The site on this arsenate reductase from Salinivirgaceae mixes aromatic rings and aliphatic side chains with glutamates and stretches of accessible backbone. A binder has to cover the greasy parts while finding partners for any polar groups it buries along the way. Here the binder is a 114-residue nanobody. Every structure and binding effect described below is predicted by computation, and none has been measured in a laboratory.

Target sequence: MATTVLILSDKNETRSLILEGWLKYYAKSDAEITSAGLESGKLNLIAAKAMMEAVIDITKYKSKALDSLENDNFDHIITLTEEAHKLTLNKFPKAQIHHKPTLHPLNENDEDMEKLKKHRKTVNELEEYAMEFTHKHIRKLI

Starting nanobody: QVQLVESGGGLVQAGGSLRLSCAASGSVFSGNPMGWYRQAPGKQRELVAAIVGRDTLFYADSVKGRFTLSRDNAKNTVYLQMNSLKPEDTAVYYCNVRIFRRYWGQGTQVTVSS

In silico complex, binder last:
Amino acid sequence: MATTVLILSDKNETRSLILEGWLKYYAKSDAEITSAGLESGKLNLIAAKAMMEAVIDITKYKSKALDSLENDNFDHIITLTEEAHKLTLNKFPKAQIHHKPTLHPLNENDEDMEKLKKHRKTVNELEEYAMEFTHKHIRKLI
Amino acid sequence: QVQLVESGGGLVQAGGSLRLSCAASGSVFSGNPMGWYRQAPGKQRELVAAIVGRDTLFYADSVKGRFTLSRDNAKNTVYLQMNSLKPEDTAVYYCNVRIFRRYWGQGTQVTVSS
Repeated sequence: MATTVLILSDKNETRSLILEGWLKYYAKSDAEITSAGLESGKLNLIAAKAMMEAVIDITKYKSKALDSLENDNFDHIITLTEEAHKLTLNKFPKAQIHHKPTLHPLNENDEDMEKLKKHRKTVNELEEYAMEFTHKHIRKLI
Repeated sequence: QVQLVESGGGLVQAGGSLRLSCAASGSVFSGNPMGWYRQAPGKQRELVAAIVGRDTLFYADSVKGRFTLSRDNAKNTVYLQMNSLKPEDTAVYYCNVRIFRRYWGQGTQVTVSS
């Protein structure tokens, strides 16, 4: 029986989609990984570019709102923002809640190279988190 | 534990071709993301070509149409066929695979003279 994991952020455009990509890679078939936001949005293409530099393709991922999900029974919930974390505290009593505050890497005022640099940093940070999470809660990594 | 050995680099005139090989110590390329990267002196390492999924290929814009990635699972080897080479392609080329972490080869030098 596969472990169920929800990744929750504000809009499901950047950080949560990056982490979904990493968790799907490391967890393989041992977990069902879903990401969502408090609101839906659109995939951030800079995030997709940064993930492709790490050879993980998230270009087909879809942004979703939490309220649109058919399943609301999760073993684990990972919250990436304070607002998402507050929402989960009394709403998912059976889930183990994990709070990983993650800075939003997109600043529209940054030059293109700086935007990509910040996204690469987030990609690496969330890879490390995904490896640790997978090893501890889903399947041992060797 | 995982060993990758690149070969096939060398000196070539502009317009020429080289075929790089990346041989692995085991069957690591099936199912795992793999990429060819290059690093020119004073520049950051950049992704050149990759196998992202089972059959999905990615190429950097600077090499599309000139470079072709292929895999021979029986030999545990991945190839990068590089045609119409330009001086700008001069770099050390590295093979990489991701399993639980990144594994890199030692690199193979490609030098393209004008």

Residues are numbered sequentially along each chain, without an antibody numbering scheme. In the starting model, the nanobody's CDR1 meets target Y25 and V55, while CDR2 and nearby framework residues cover target M52, E53 and V55. CDR3 reaches from target W22, Y25 and E127 to the last two residues of the chain, L141 and I142. Each step alters the best design so far, the incumbent, and is judged against it.

## Step 1: Three positions in CDR3

With R98Y/I99E/R102Y, the design comes out behind in the prediction. In the incumbent, R98 lies against target W22 and Y25, forms a salt bridge with E127 and hydrogen-bonds to Y25 through its backbone. I99 also makes a backbone bond to Y25, and R102 only grazes target E53 and A54. The variant cannot be placed reliably, so its contacts are unknown. Trading two positive charges for tyrosines and adding an acid plausibly suits this glutamate-bearing surface poorly, but no single change can be blamed.

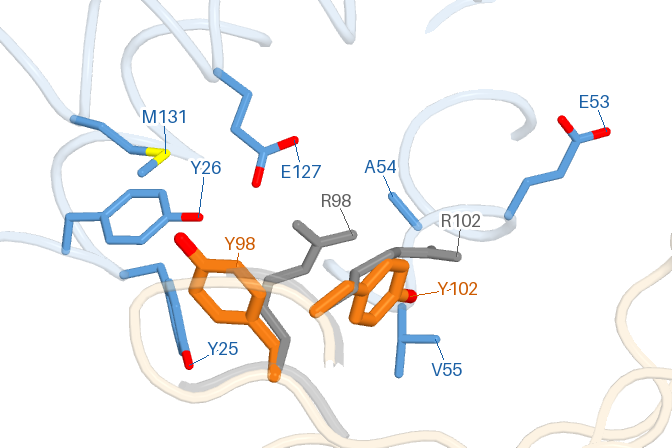
R98Y and R102Y overlaid on the earlier pose near target Y25, E53, A54 and E127, with old side chains gray, new ones orange and target residues blue. Only one of the repeated predictions is pictured each time, with dashes for its possible hydrogen bonds; only those that persist from model to model count as bonds in the text.

## Step 2: Position 50 in CDR2

A50W makes the modelled interface deteriorate. The alanine's methyl group rests on target V55, whereas the tryptophan variant has no dependable pose. Both residues are hydrophobic, so size is the likely problem: an indole probably cannot fit where a methyl already touches the target.

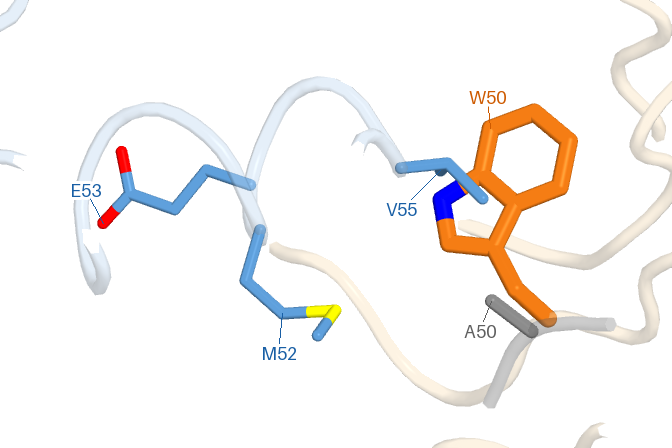
A50W overlaid on the earlier pose, with target M52, E53 and V55.

## Step 3: Position 100 in CDR3

F100L leaves the prediction essentially level. Phenylalanine contacts target L141 and I142. Leucine keeps both, reaches M131 and gains a backbone hydrogen bond to Y26, yet these additions bring no clear advantage. The patch seems to accept aliphatic and aromatic partners alike, and the starting design remains the incumbent.

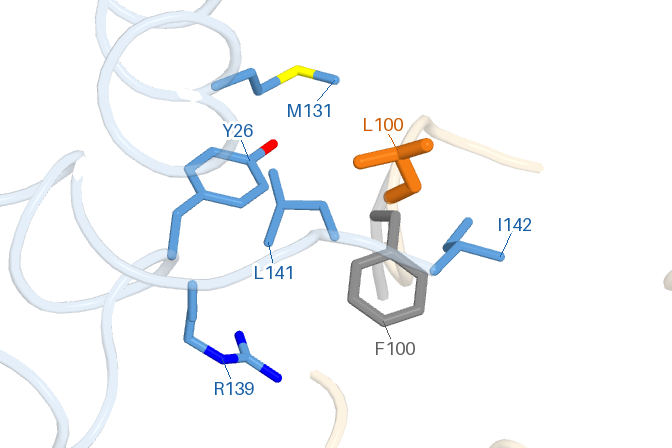
F100L beside target Y26, M131, L141 and I142.

## Step 4: Position 33 in CDR1

After P33N, the modelled interface improves. Proline offers only nonpolar contact with target Y25 and V55. Asparagine preserves that contact and adds two hydrogen bonds, one from its own backbone to Y25 and one to the backbone of V55. Proline lacks both a backbone NH and a polar side chain, so supplying them probably explains the gain. Nanobody V52 loses its contact with V55 and I99 its bond to Y25, but the balance is favorable and N33 is carried forward.

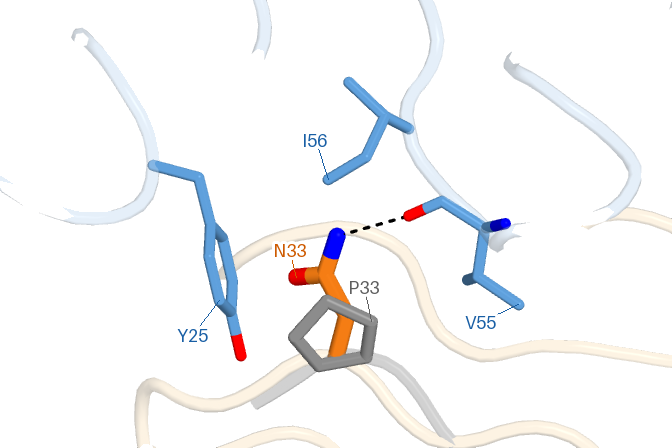
P33N with target Y25, V55 and I56.

## Step 5: Position 100 in CDR3

F100W comes out neither ahead nor behind in the prediction. In the current model phenylalanine touches only target I142, and tryptophan spans both L141 and I142. There is evidently room for the larger ring, perhaps because the end of the target chain can give way, but the wider coverage earns nothing. F100 stays.

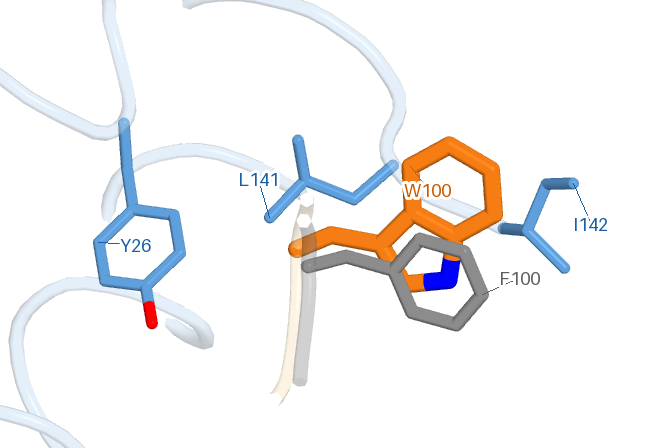
F100W near target Y26, L141 and I142.

## Step 6: CDR1 and CDR3

The modelled interface deteriorates sharply with N32D/N33D/R98Q, and no trustworthy pose emerges. N32 had only brushed target Y25 and K28, but N33 and R98 were heavily engaged, the latter now also bonding to the backbone of target A54. An aspartate side chain cannot donate hydrogen bonds as asparagine does, and glutamine cannot form a salt bridge with target E127. Either loss could matter, as could the two added negative charges, and this step does not separate them.

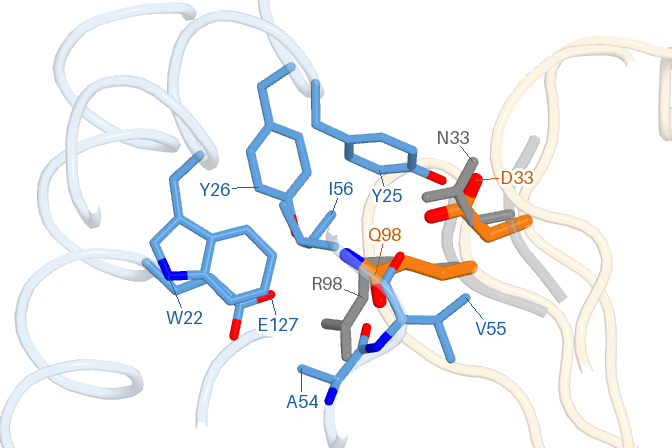
R98Q and N33D overlaid on the earlier pose, among target W22, Y25, A54, V55 and E127.

## Step 7: Position 99 in CDR3

I99Q makes no appreciable difference to the modelled interface. Isoleucine and glutamine both merely skim target Y25 and Y26. That a branched hydrocarbon and a polar amide are interchangeable suggests this side chain contributes little. The incumbent keeps I99.

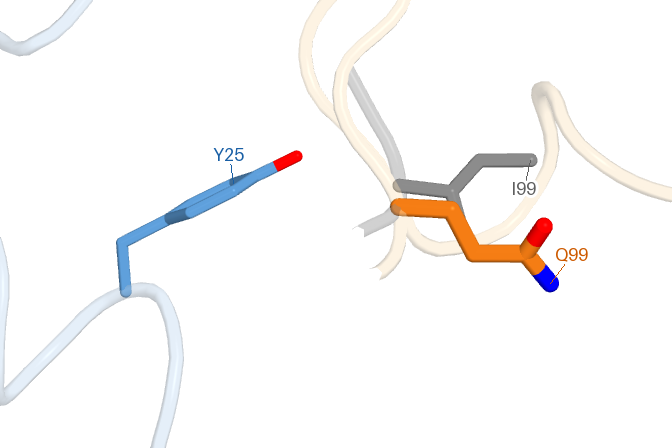
I99Q next to target Y25.

## Step 8: Position 101 in CDR3

R101G comes out ahead in the prediction. The arginine had no persistent contact with the target. Glycine makes a backbone hydrogen bond to target Y26, and nanobody R98 now leans on that tyrosine too. Removing the side chain probably lets the loop settle closer, or take a conformation that arginine disfavors. G101 joins N33 in the incumbent.

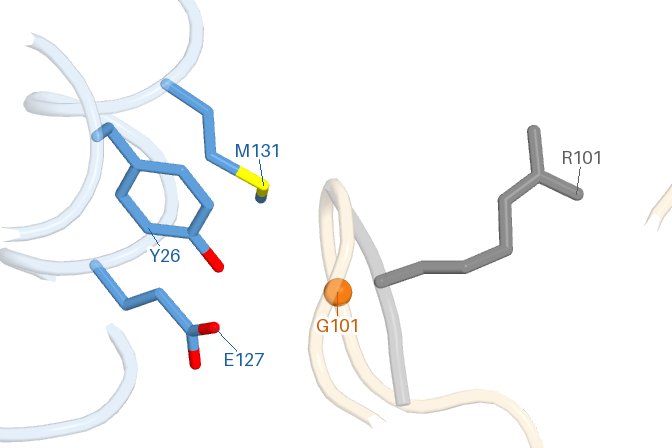
R101G with target Y26, E127 and M131.

## Step 9: Position 51 in CDR2

I51R falls far behind in the prediction. The isoleucine has only a glancing contact with target V55, and the arginine variant cannot be positioned with confidence, so contacts do not explain a loss this large. In nanobodies this residue usually points into the domain's own core. A charge there could disturb the strand that presents its neighbors, A50 and V52, to the target.

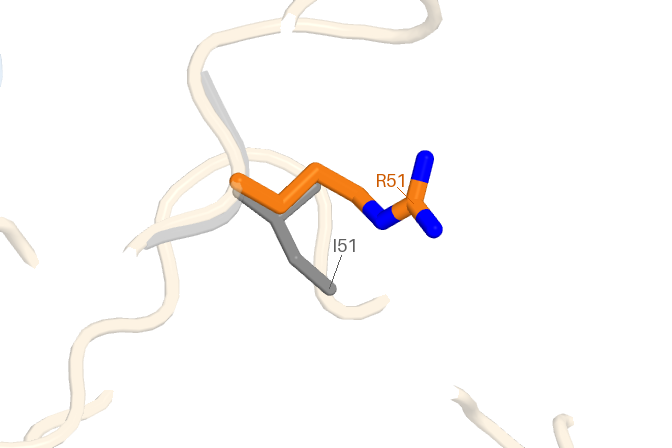
I51R overlaid on the earlier pose, with no target residue close enough to be drawn.

## Step 10: Position 100 in CDR3

F100L, now alongside N33 and G101, gives a modelled interface on a par with the incumbent's. Phenylalanine here touches target M131, L141 and I142, while leucine touches only the last two. In step 3 it was leucine that reached M131, also with no net effect, so that contact seems to count for little. F100 is retained.

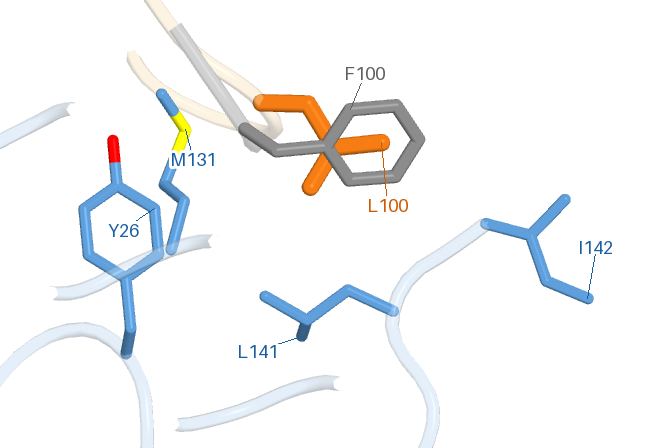
F100L alongside target Y26, M131, L141 and I142.

## Step 11: Position 100 in CDR3

With F100Y the modelled interface improves. Tyrosine lies against the same target residues as phenylalanine, M131, L141 and I142, and no new hydrogen bond appears, so the contacts leave the gain unexplained. A hydroxyl might suit a partly solvent-exposed ring, but that is conjecture. Y100 passes into the incumbent.

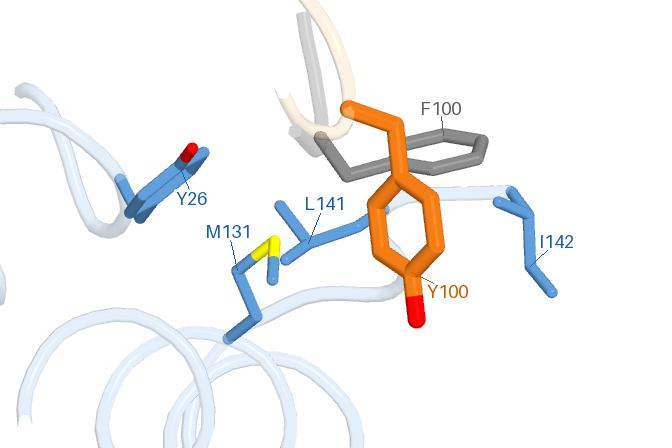
F100Y with target Y26, M131, L141 and I142.

## Step 12: CDR2 and CDR3

The combination R54P/Y100L/R102Q comes out ahead in the prediction. Nanobody positions 54 and 102 have no lasting target contact before or after. Leucine holds on to target L141 and I142 but gives up M131, and nanobody V52 gains contact with target M52. Proline might stiffen CDR2, and shedding two unpaired arginines might help, but the credit cannot be divided. In particular, this does not show that leucine beats tyrosine. All three changes are carried forward.

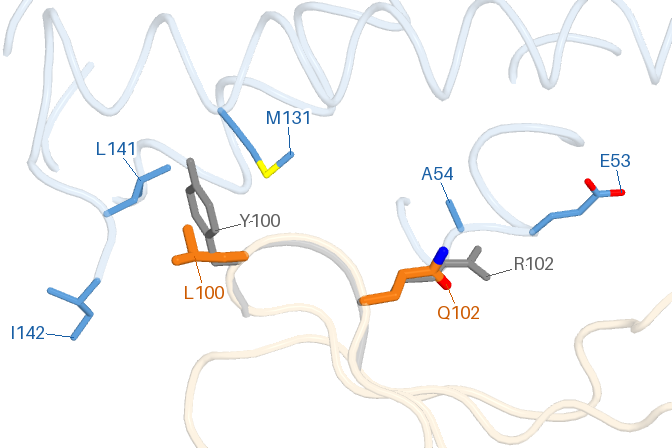
Y100L and R102Q with target E53, A54, M131, L141 and I142.

## Step 13: Position 100 in CDR3

L100D causes the modelled interface to deteriorate. Aspartate still sits against target L141 and I142, but it presents a carboxylate to two hydrocarbon side chains, which would hinder its hydration and offer nothing in return. Neighboring G101 also loses its backbone bond to target Y26. The side chain's partners are the same, so the chemistry of the contact appears to be what counts. L100 stays.

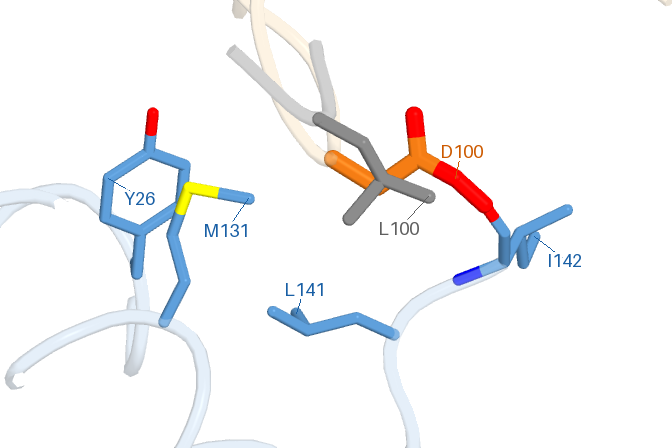
L100D near target Y26, M131, L141 and I142.

## Step 14: CDR1 and CDR3

N33P/L100F/G101R restores three starting residues and comes out far behind in the prediction. Proline keeps its nonpolar contacts with target Y25 and V55 but forfeits both hydrogen bonds, and R101 loses glycine's bond to Y26. Phenylalanine covers L141 and I142 as leucine did. Elsewhere, nanobody G31 loses a backbone bond to target K28, V52 its contact with V55, and R98 its bond to the A54 backbone. Since phenylalanine and leucine have tied twice, positions 33 and 101 are the likelier causes, in agreement with steps 4 and 8. The incumbent stands.

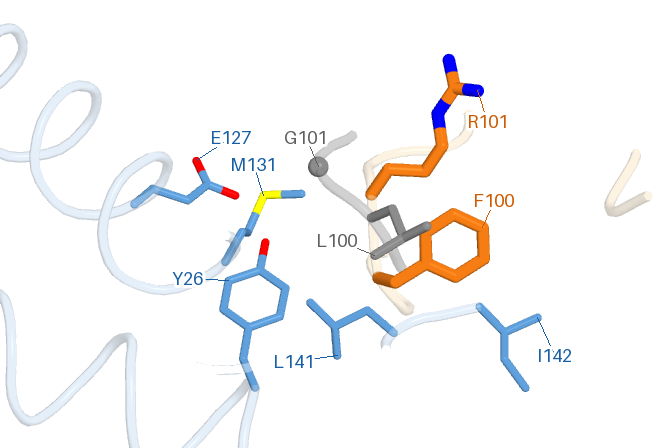
L100F and G101R with target Y26, E127, M131, L141 and I142.

## Step 15: Position 100 in CDR3

Under L100M the modelled interface holds steady. Methionine meets target L141 and I142 just as leucine does, consistent with a patch that favors hydrophobic partners without demanding a particular shape. Leucine is kept.

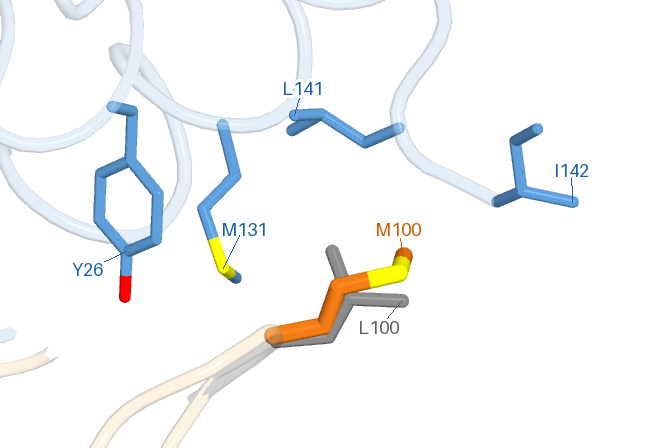
L100M beside target Y26, M131, L141 and I142.

## Step 16: All three CDRs

N32W/I51V/R98L puts the design far behind in the prediction, with no reliable pose. N32 and I51 had only marginal target contacts. R98, by contrast, lay against target W22, Y25 and Y26, hydrogen-bonded to Y25 and the A54 backbone, and paired with E127. Leucine can offer nonpolar surface but none of the guanidinium's polar interactions. That makes R98L the leading suspect, although the bulk of W32 or the smaller V51 could contribute.

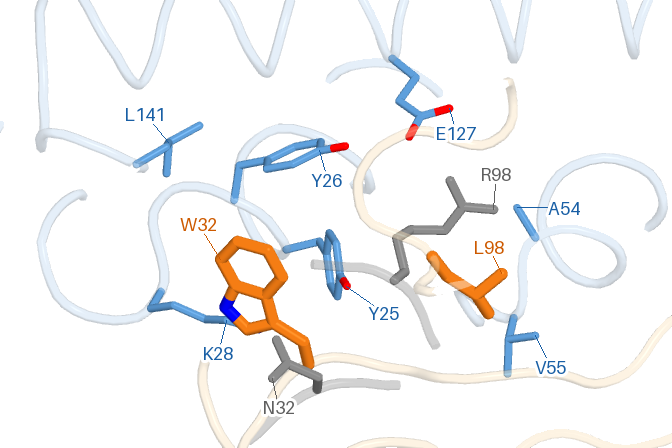
R98L and N32W overlaid on the earlier pose, near target Y25, Y26, K28, A54 and E127.

## The resulting design

The best design overall is the incumbent from step 12, carrying P33N/R54P/F100L/R101G/R102Q. It comes out far ahead of the start in the prediction, and its interface is modelled with confidence.

Final nanobody: QVQLVESGGGLVQAGGSLRLSCAASGSVFSGNNMGWYRQAPGKQRELVAAIVGPDTLFYADSVKGRFTLSRDNAKNTVYLQMNSLKPEDTAVYYCNVRILGQYWGQGTQVTVSS

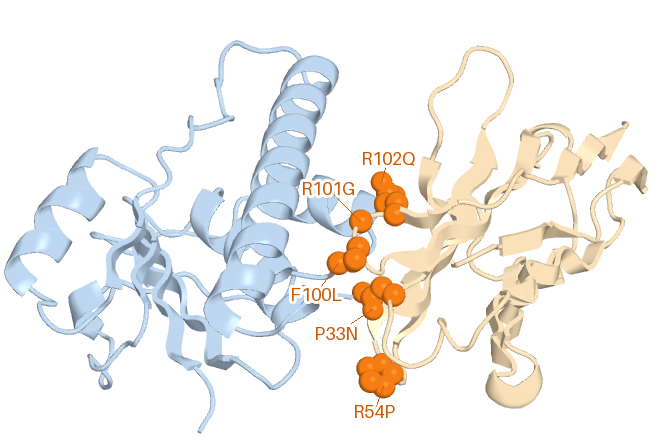
The whole final complex, with the target pale blue, the nanobody pale orange and side chains that differ from the start shown as orange spheres.

## What this target wants

The predictions favor a binder that combines nonpolar contact with hydrogen bonding around target Y25, Y26 and V55. Asparagine at nanobody position 33 engages Y25 and the V55 backbone, and glycine at 101 lets the main chain bond to Y26. Each is supported by a single change. Arginine at 98 looks central, joining the target's aromatic cluster to E127. Every variant lacking it fares worse, though it is never replaced alone.

Around target M52 and V55, the models place a hydrophobic face made of nanobody L47, A50, V52 and F58, with position 50 best kept small. Nanobody Y37 and G31 add hydrogen bonds to the target's E53 backbone and K28. Opposite L141 and I142, position 100 wants a largely hydrophobic side chain: leucine, methionine, phenylalanine and tryptophan all serve, and tyrosine beats phenylalanine in their one direct comparison. Position 99 tolerates glutamine, and 54 and 102 need no arginine.

The predictions argue against tryptophan at 50, arginine at 51, aspartate at 100, and any combination that strips away the polar interactions of N33 and R98.